The binder covered a patch of strands, loops and short helices on a bacterial SMI1/KNR4 family protein, a surface where tyrosines and other nonpolar side chains lay among acidic ones. Every structure and outcome here was predicted by computation, and none was measured.

Target sequence: MRVLEKVFNLRKFDLNDDVLVRVSDYFDEKSKDYNGFTLDEEEIRPLCNFVAQIESVDLASSSYVCTYGYEITNSKGEKSIYADALWIDTMLPISKIEELIEENGVVEPSYISCVGHSDEYGNGKVWIIDHEENNPYIIEMIDRDKINQMIILYWD

Starting binder sequence: RRRRRRVARLQPELFEEALRRRFPGRRRGGEIDIPLREYRRFARRFRRAFNASAFAARNGLRFDIGAFFPDPEELNIFRSVQREVRRRFRR

Predicted starting complex, target first:
């Protein structure tokens, strides 16, 4: 059972909130969640390679797919959760992030900034979905300075 | 550099027109009074729903627009914008 499917059954989120899911959980090949990411399927592997490279350079980093909780359904009735952004908690400067985007062949984002400079992100509550042994739980990020300093990559 | 595929976007003038239709405001003492909190929440919901719906459309998927716009007026505004964006994109 997918983490996101369990979370949406709880339906605790305001439509203006941001819901962060670890990149490895969202793009789990055994689930259909990444079918809801705004990039085409062949563009996902470079994105995952890019995230892995960030984690290897900054061991304390955390990378998330930011989703709105918008459910999308295919013709077979299979569900996925739409998302169009990555939020990266890292000590790396944006210039290094841009370098890694180029090195991994990631599709150029529509913009890259701190979350605090975004008109559309970080203004509502921010939730992290995490889990232990397939038991999902929801954590609210309440430190606005921490939220605002995260790096967002956005593709419209 | 790897460029993004061309996609149908929510054009600023169509978005602004949708917001004006939903929140035309009232004149009071030479100013227009708009409930700013409700305006901003609708604008964010509108843009996010538009992006998700556009993604679903280009991939042959279903997105339940009605869940995000239970108000018929809001839904009509949203669908009129979708229709116009699609028309412009195919030209």

The arginine-rich binder laid its second helix across this patch, from the target's Asp14 and Leu15, past Tyr70 and Tyr82, to Thr38. The following loop ran beside target residues 70 to 74, and the binder's N-terminal tail reached several outlying acidic residues. Each new design was compared with the working design, the best so far, which was initially this starting binder.

Changing arginine 45 to tryptophan gave a binder predicted to be looser than the working design. This second-helix position still packed against the target's Leu15 and added a hydrogen bond to its backbone. However, the binder's Arg41 lost its salt bridge to Asp14, and Arg48 its bond to the Asp17 backbone, so the bulky ring may have unsettled its neighbors.

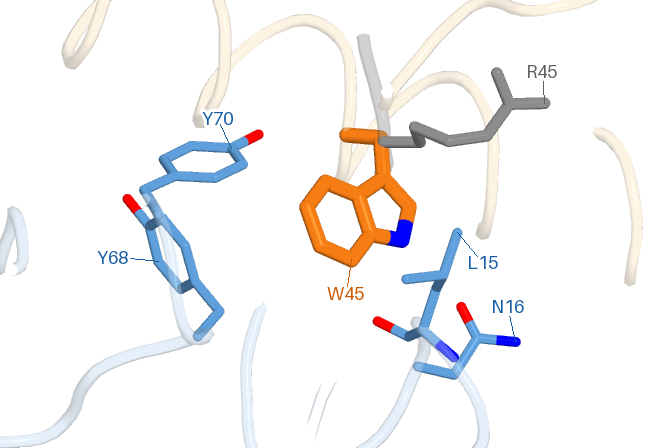
Arginine 45 to tryptophan near Leu15 and Tyr70, with the old side chain gray, the new one orange and target residues blue. Each close-up shows one of several predicted models, with close polar atoms joined by dashes; the text follows the consensus of the predictions, so the two can differ.

With arginine 9 changed to tyrosine, the binder was predicted to underperform the working design. This tail arginine had formed a salt bridge with the target's Asp156. The uncharged tyrosine found no lasting partner, which suggested that the charge had been useful.

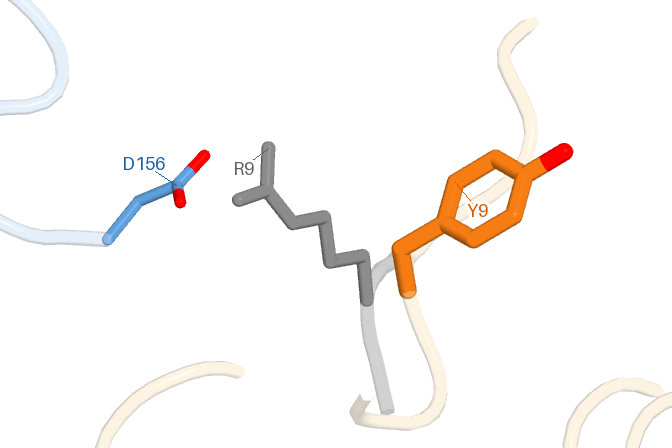
Arginine 9 to tyrosine beside the target's Asp156.

Upon changing arginine 41 to tryptophan and alanine 49 to glutamate, both in the second helix, the complex was predicted to form less readily. Trp41 packed against the target's Asn16, Asn123 and Gly124 but gave up the Asp14 salt bridge. Glu49 hydrogen-bonded to the target's Tyr70, which alanine had only grazed. The lost charge pair was a plausible cost, though neither change was tested alone.

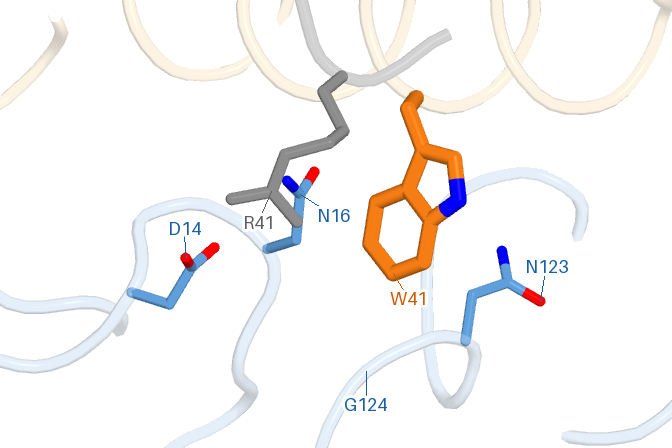
Arginine 41 to tryptophan among the target's Asp14, Asn16, Asn123 and Gly124.

Changing arginine 2 to glycine and phenylalanine 55 to aspartate rendered the binder far less potent in the prediction, with no dependable placement on the target. In the tail, Arg2 had touched the target's Val107 and Glu108. On the second helix, Phe55 had nestled among Gly36, Phe37, Thr38, Ile72 and Tyr82. Burying a carboxylate there would be expected to cost a great deal, but the glycine could also have contributed.

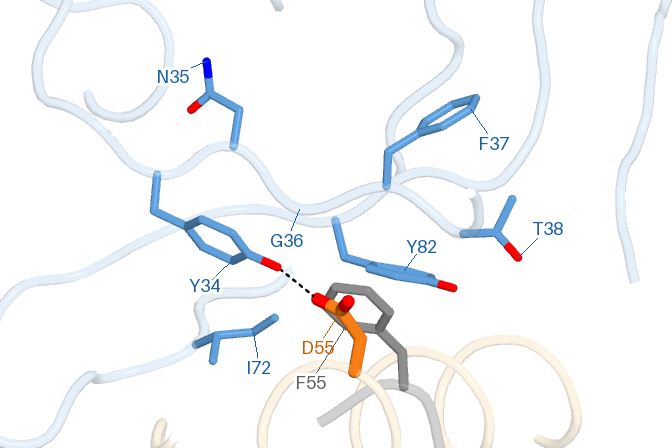
Phenylalanine 55 to aspartate near the target's Gly36, Phe37, Thr38, Ile72 and Tyr82.

Isoleucine 77 to aspartate yielded a looser modelled binder. Neither residue, in the third helix, made steady contact with the target, yet the binder shifted and its tail lost contacts with Val107 and Glu108. The effect was presumably indirect, perhaps through the binder's own packing.

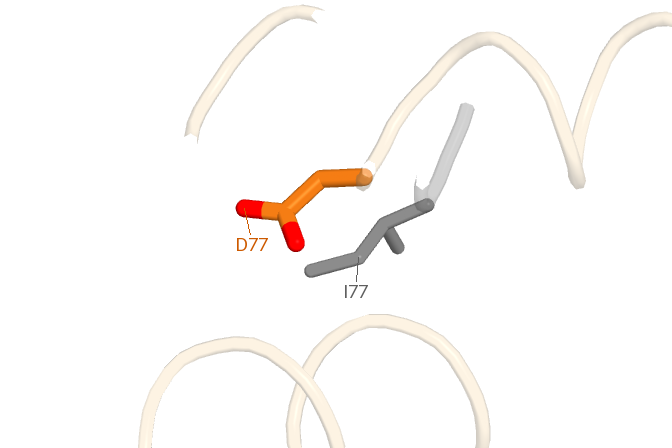
Isoleucine 77 to aspartate, with the old binder laid onto the new pose and no target residue close enough to draw.

With arginine 62 changed to glutamine, the binder was predicted to outperform the working design, and it took over that role. Both residues packed on the target's Thr73 and made a backbone-to-backbone hydrogen bond with it from the loop after the second helix. The contacts therefore did not explain the gain.

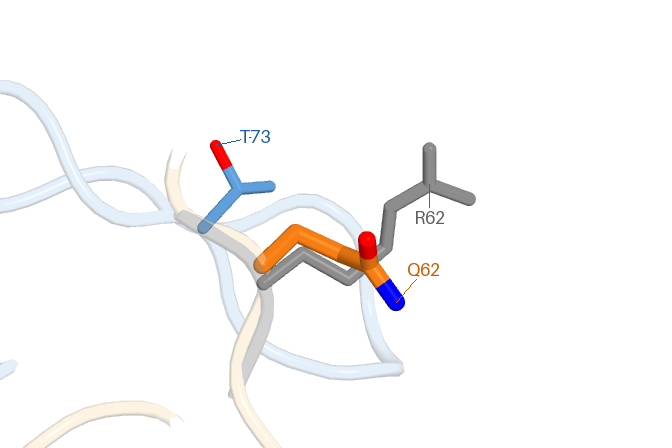
Arginine 62 to glutamine beside the target's Thr73.

Upon changing arginine 44 to histidine and phenylalanine 55 to leucine, the complex was predicted to form far less readily, and its arrangement became uncertain. In the working design, the second helix's Arg44 had paired with the target's Asp18 and bonded to the Asn16 backbone. Histidine is shorter and mostly neutral, while leucine lacks the flat ring that had rested on the target's Phe37 and Tyr82. Either loss could have been responsible.

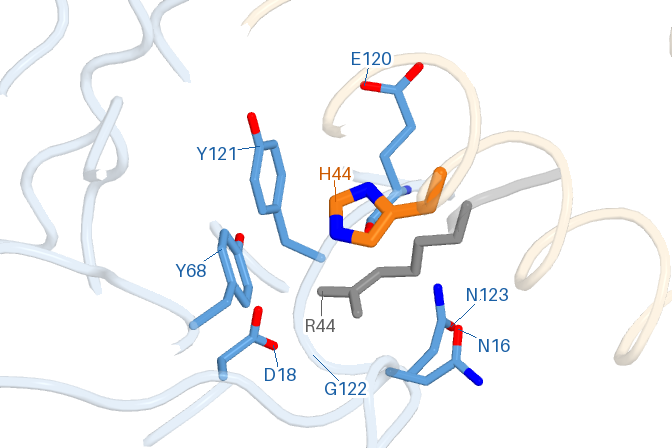
Arginine 44 to histidine near the target's Asn16, Asp18, Gly122 and Asn123.

Changing arginine 5 to valine and arginine 45 to leucine left the binder far less potent by prediction, without a reliable docked position. Valine could not replace the tail's salt bridge to the target's Asp40. Leucine might seem suited to the target's Leu15, but this pairing could not show its individual effect.

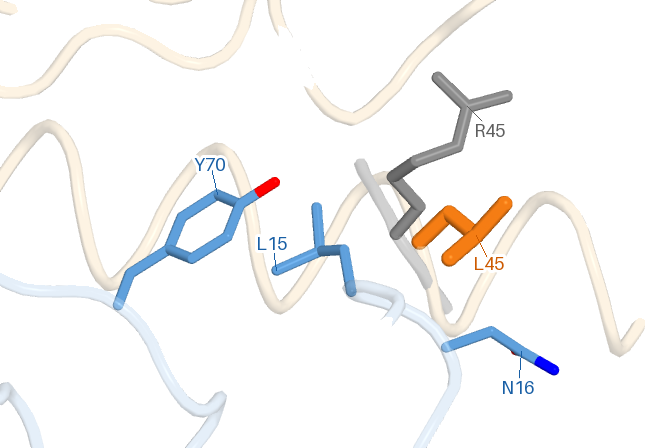
Arginine 45 to leucine near the target's Leu15, Asn16 and Tyr70.

Arginine 40 to leucine gave a binder predicted to be on par with the working design. From early in the second helix, the arginine had formed a salt bridge and a hydrogen bond with the target's Glu120 and packed on Tyr121. Leucine kept only the Tyr121 contact, suggesting that the charge was dispensable here. The change was not kept.

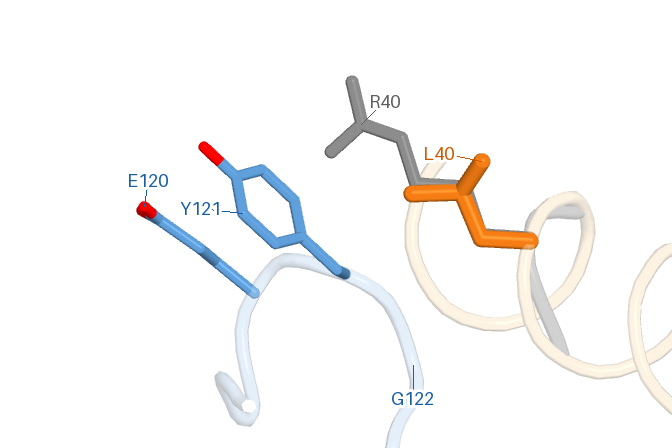
Arginine 40 to leucine beside the target's Glu120, Tyr121 and Gly122.

With valine 7 changed to leucine and glutamine 62 back to arginine, the binder was predicted to fall far short of the working design. Tail position 7 still only brushed the target's Asp156, and position 62 still held Thr73, while the second helix lost contacts with Leu15, Tyr82 and Thr38. Undoing the earlier gain probably contributed, but the local contacts did not account for so large a drop.

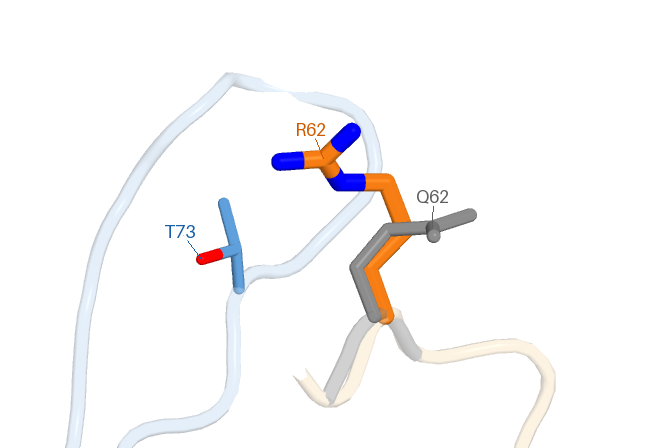
Glutamine 62 to arginine beside the target's Thr73.

Upon changing phenylalanine 68 to tyrosine, the complex was predicted to form more readily. This loop residue kept its packing against the target's Leu15 and Tyr70 and gained hydrogen bonds to the backbone of Gly69 and Glu71. The added hydroxyl apparently found polar partners without sacrificing the ring's fit. Tyr68 joined Gln62 in the working design.

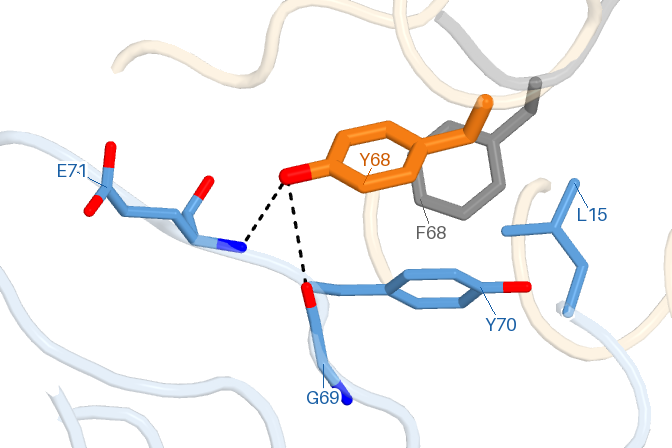
Phenylalanine 68 to tyrosine among the target's Leu15, Gly69, Tyr70 and Glu71.

Changing asparagine 51 to arginine made the modelled binder less potent. This second-helix position kept its hydrogen bond to the target's Tyr154 and added another to the target's Tyr68, plus a salt bridge to Asp84. Elsewhere, the binder's Arg2 and Arg40 lost contacts. Accommodating the longer side chain may have cost more than its new bonds repaid.

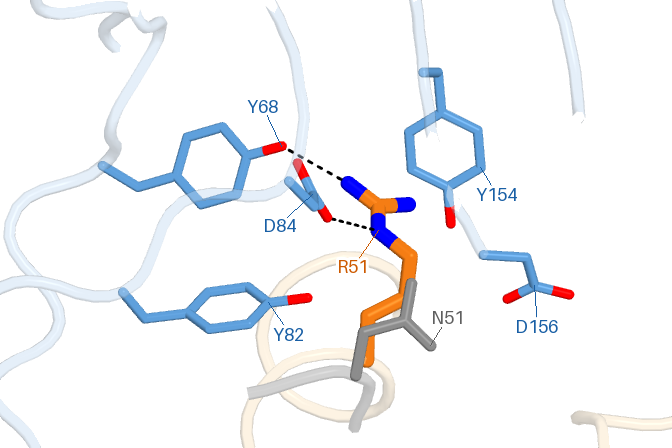
Asparagine 51 to arginine near the target's Tyr68, Asp84 and Tyr154.

Phenylalanine 55 to arginine produced a binder predicted to be far looser, with no trustworthy position on the target. This time position 55 changed alone. A flexible, charged side chain apparently could not replace the ring against the target's Gly36, Phe37, Thr38 and Tyr82, consistent with both earlier designs that removed it.

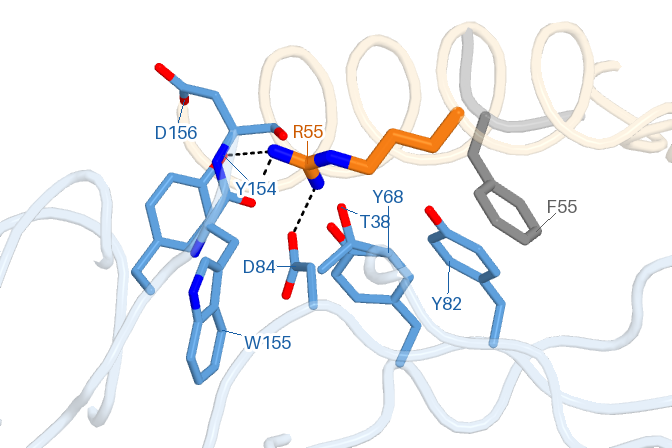
Phenylalanine 55 to arginine near the target's Thr38, Tyr82 and Asp84.

With arginine 40 changed to tryptophan, the binder was predicted to roughly match the working design, which stayed in place. Like leucine, tryptophan packed on the target's Tyr121 and gave up the bond to the Glu120 backbone. The position seemed to accept nonpolar side chains of quite different sizes.

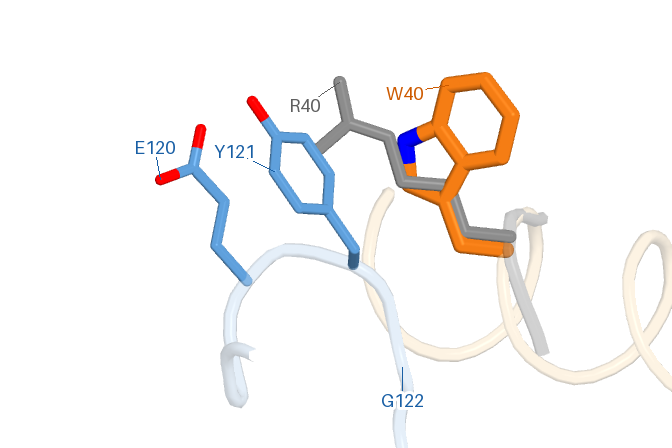
Arginine 40 to tryptophan beside the target's Glu120, Tyr121 and Gly122.

Upon changing phenylalanine 63 to tryptophan, the complex was predicted to form less readily. This loop phenylalanine had packed on the target's Tyr70 and Ile72, whereas tryptophan retained only Ile72. The larger ring probably fitted the space beside Tyr70 less well.

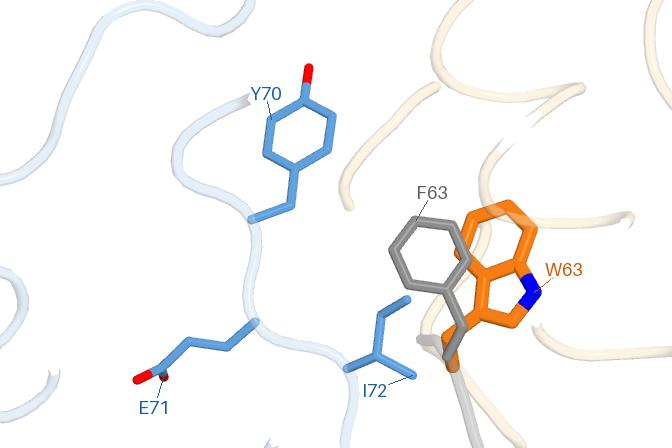
Phenylalanine 63 to tryptophan beside the target's Tyr70, Glu71 and Ile72.

Changing alanine 49 to serine left the predicted potency about equal. Serine kept the packing on the target's Tyr70 and added a hydrogen bond to it, while the binder's Tyr68 lost its bond to Gly69. The gain and loss may have offset each other, and alanine was retained.

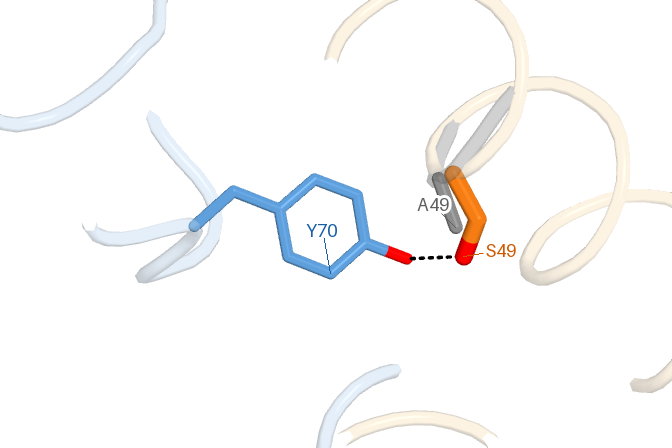
Alanine 49 to serine beside the target's Tyr70.

Arginine 40 to methionine together with alanine 49 to valine gave a binder predicted to be tighter, and both changes were kept. Met40 packed on the target's Tyr121 without the old Glu120 bond, and Val49 packed on Tyr70. The binder's Leu36 and Arg37 gained contacts along target residues 120 to 122. Closer nonpolar packing against the two tyrosines was a plausible cause, but neither change could be credited alone.

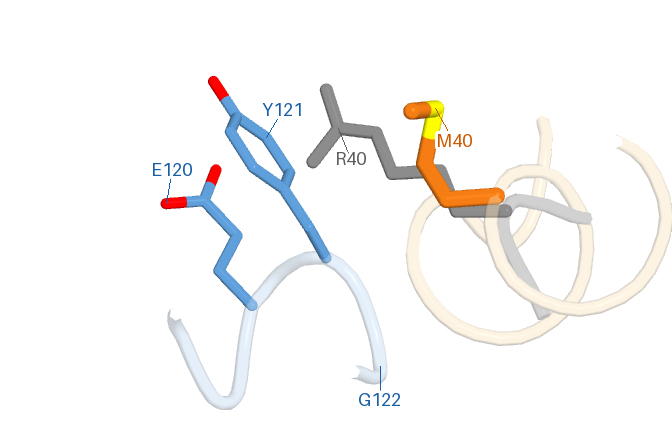
Arginine 40 to methionine beside the target's Glu120, Tyr121 and Gly122.

That design, carrying Met40, Val49, Gln62 and Tyr68, was the best overall. It was predicted to bind far better than the starting binder, with a confidently modelled interface.

Final binder sequence: RRRRRRVARLQPELFEEALRRRFPGRRRGGEIDIPLREYMRFARRFRRVFNASAFAARNGLQFDIGAYFPDPEELNIFRSVQREVRRRFRR

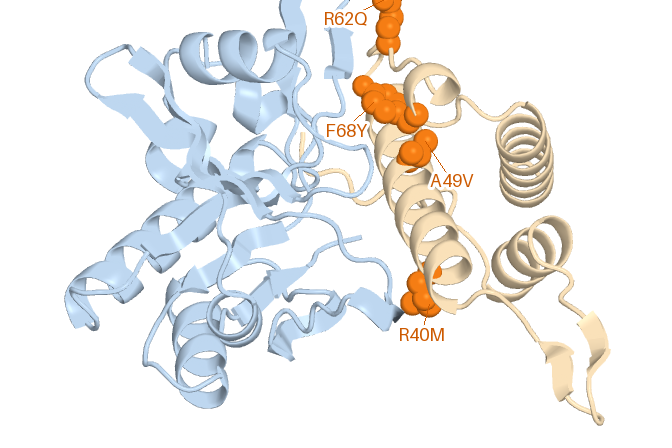
The whole final complex, with the target pale blue, the binder pale orange and the side chains that differ from the start as orange spheres.

For this target, the predictions favored an interface carried by the second helix and the following loop, as the tail's contacts were absent from the final model. They favored phenylalanine at binder position 55 against the target's Phe37 and Tyr82, and phenylalanine at 63 beside Tyr70. At 68 they preferred tyrosine, whose hydroxyl could reach the target backbone, and at 62 glutamine over arginine. Methionine at 40 and valine at 49 were favored as a pair, facing the target's Tyr121 and Tyr70.

Around that packing, the best model kept the binder's Arg41 and Arg48 paired with the target's Asp14 and Asp18, Arg44 and Arg58 bonded to target backbone, and Asn51 bonded to Tyr154. The predictions argued against arginine at 51, tryptophan at 45 or 63, tyrosine at 9, aspartate at 77 and, above all, replacing the ring at 55. An added hydrogen bond or salt bridge often brought no predicted benefit when existing contacts were lost along with it.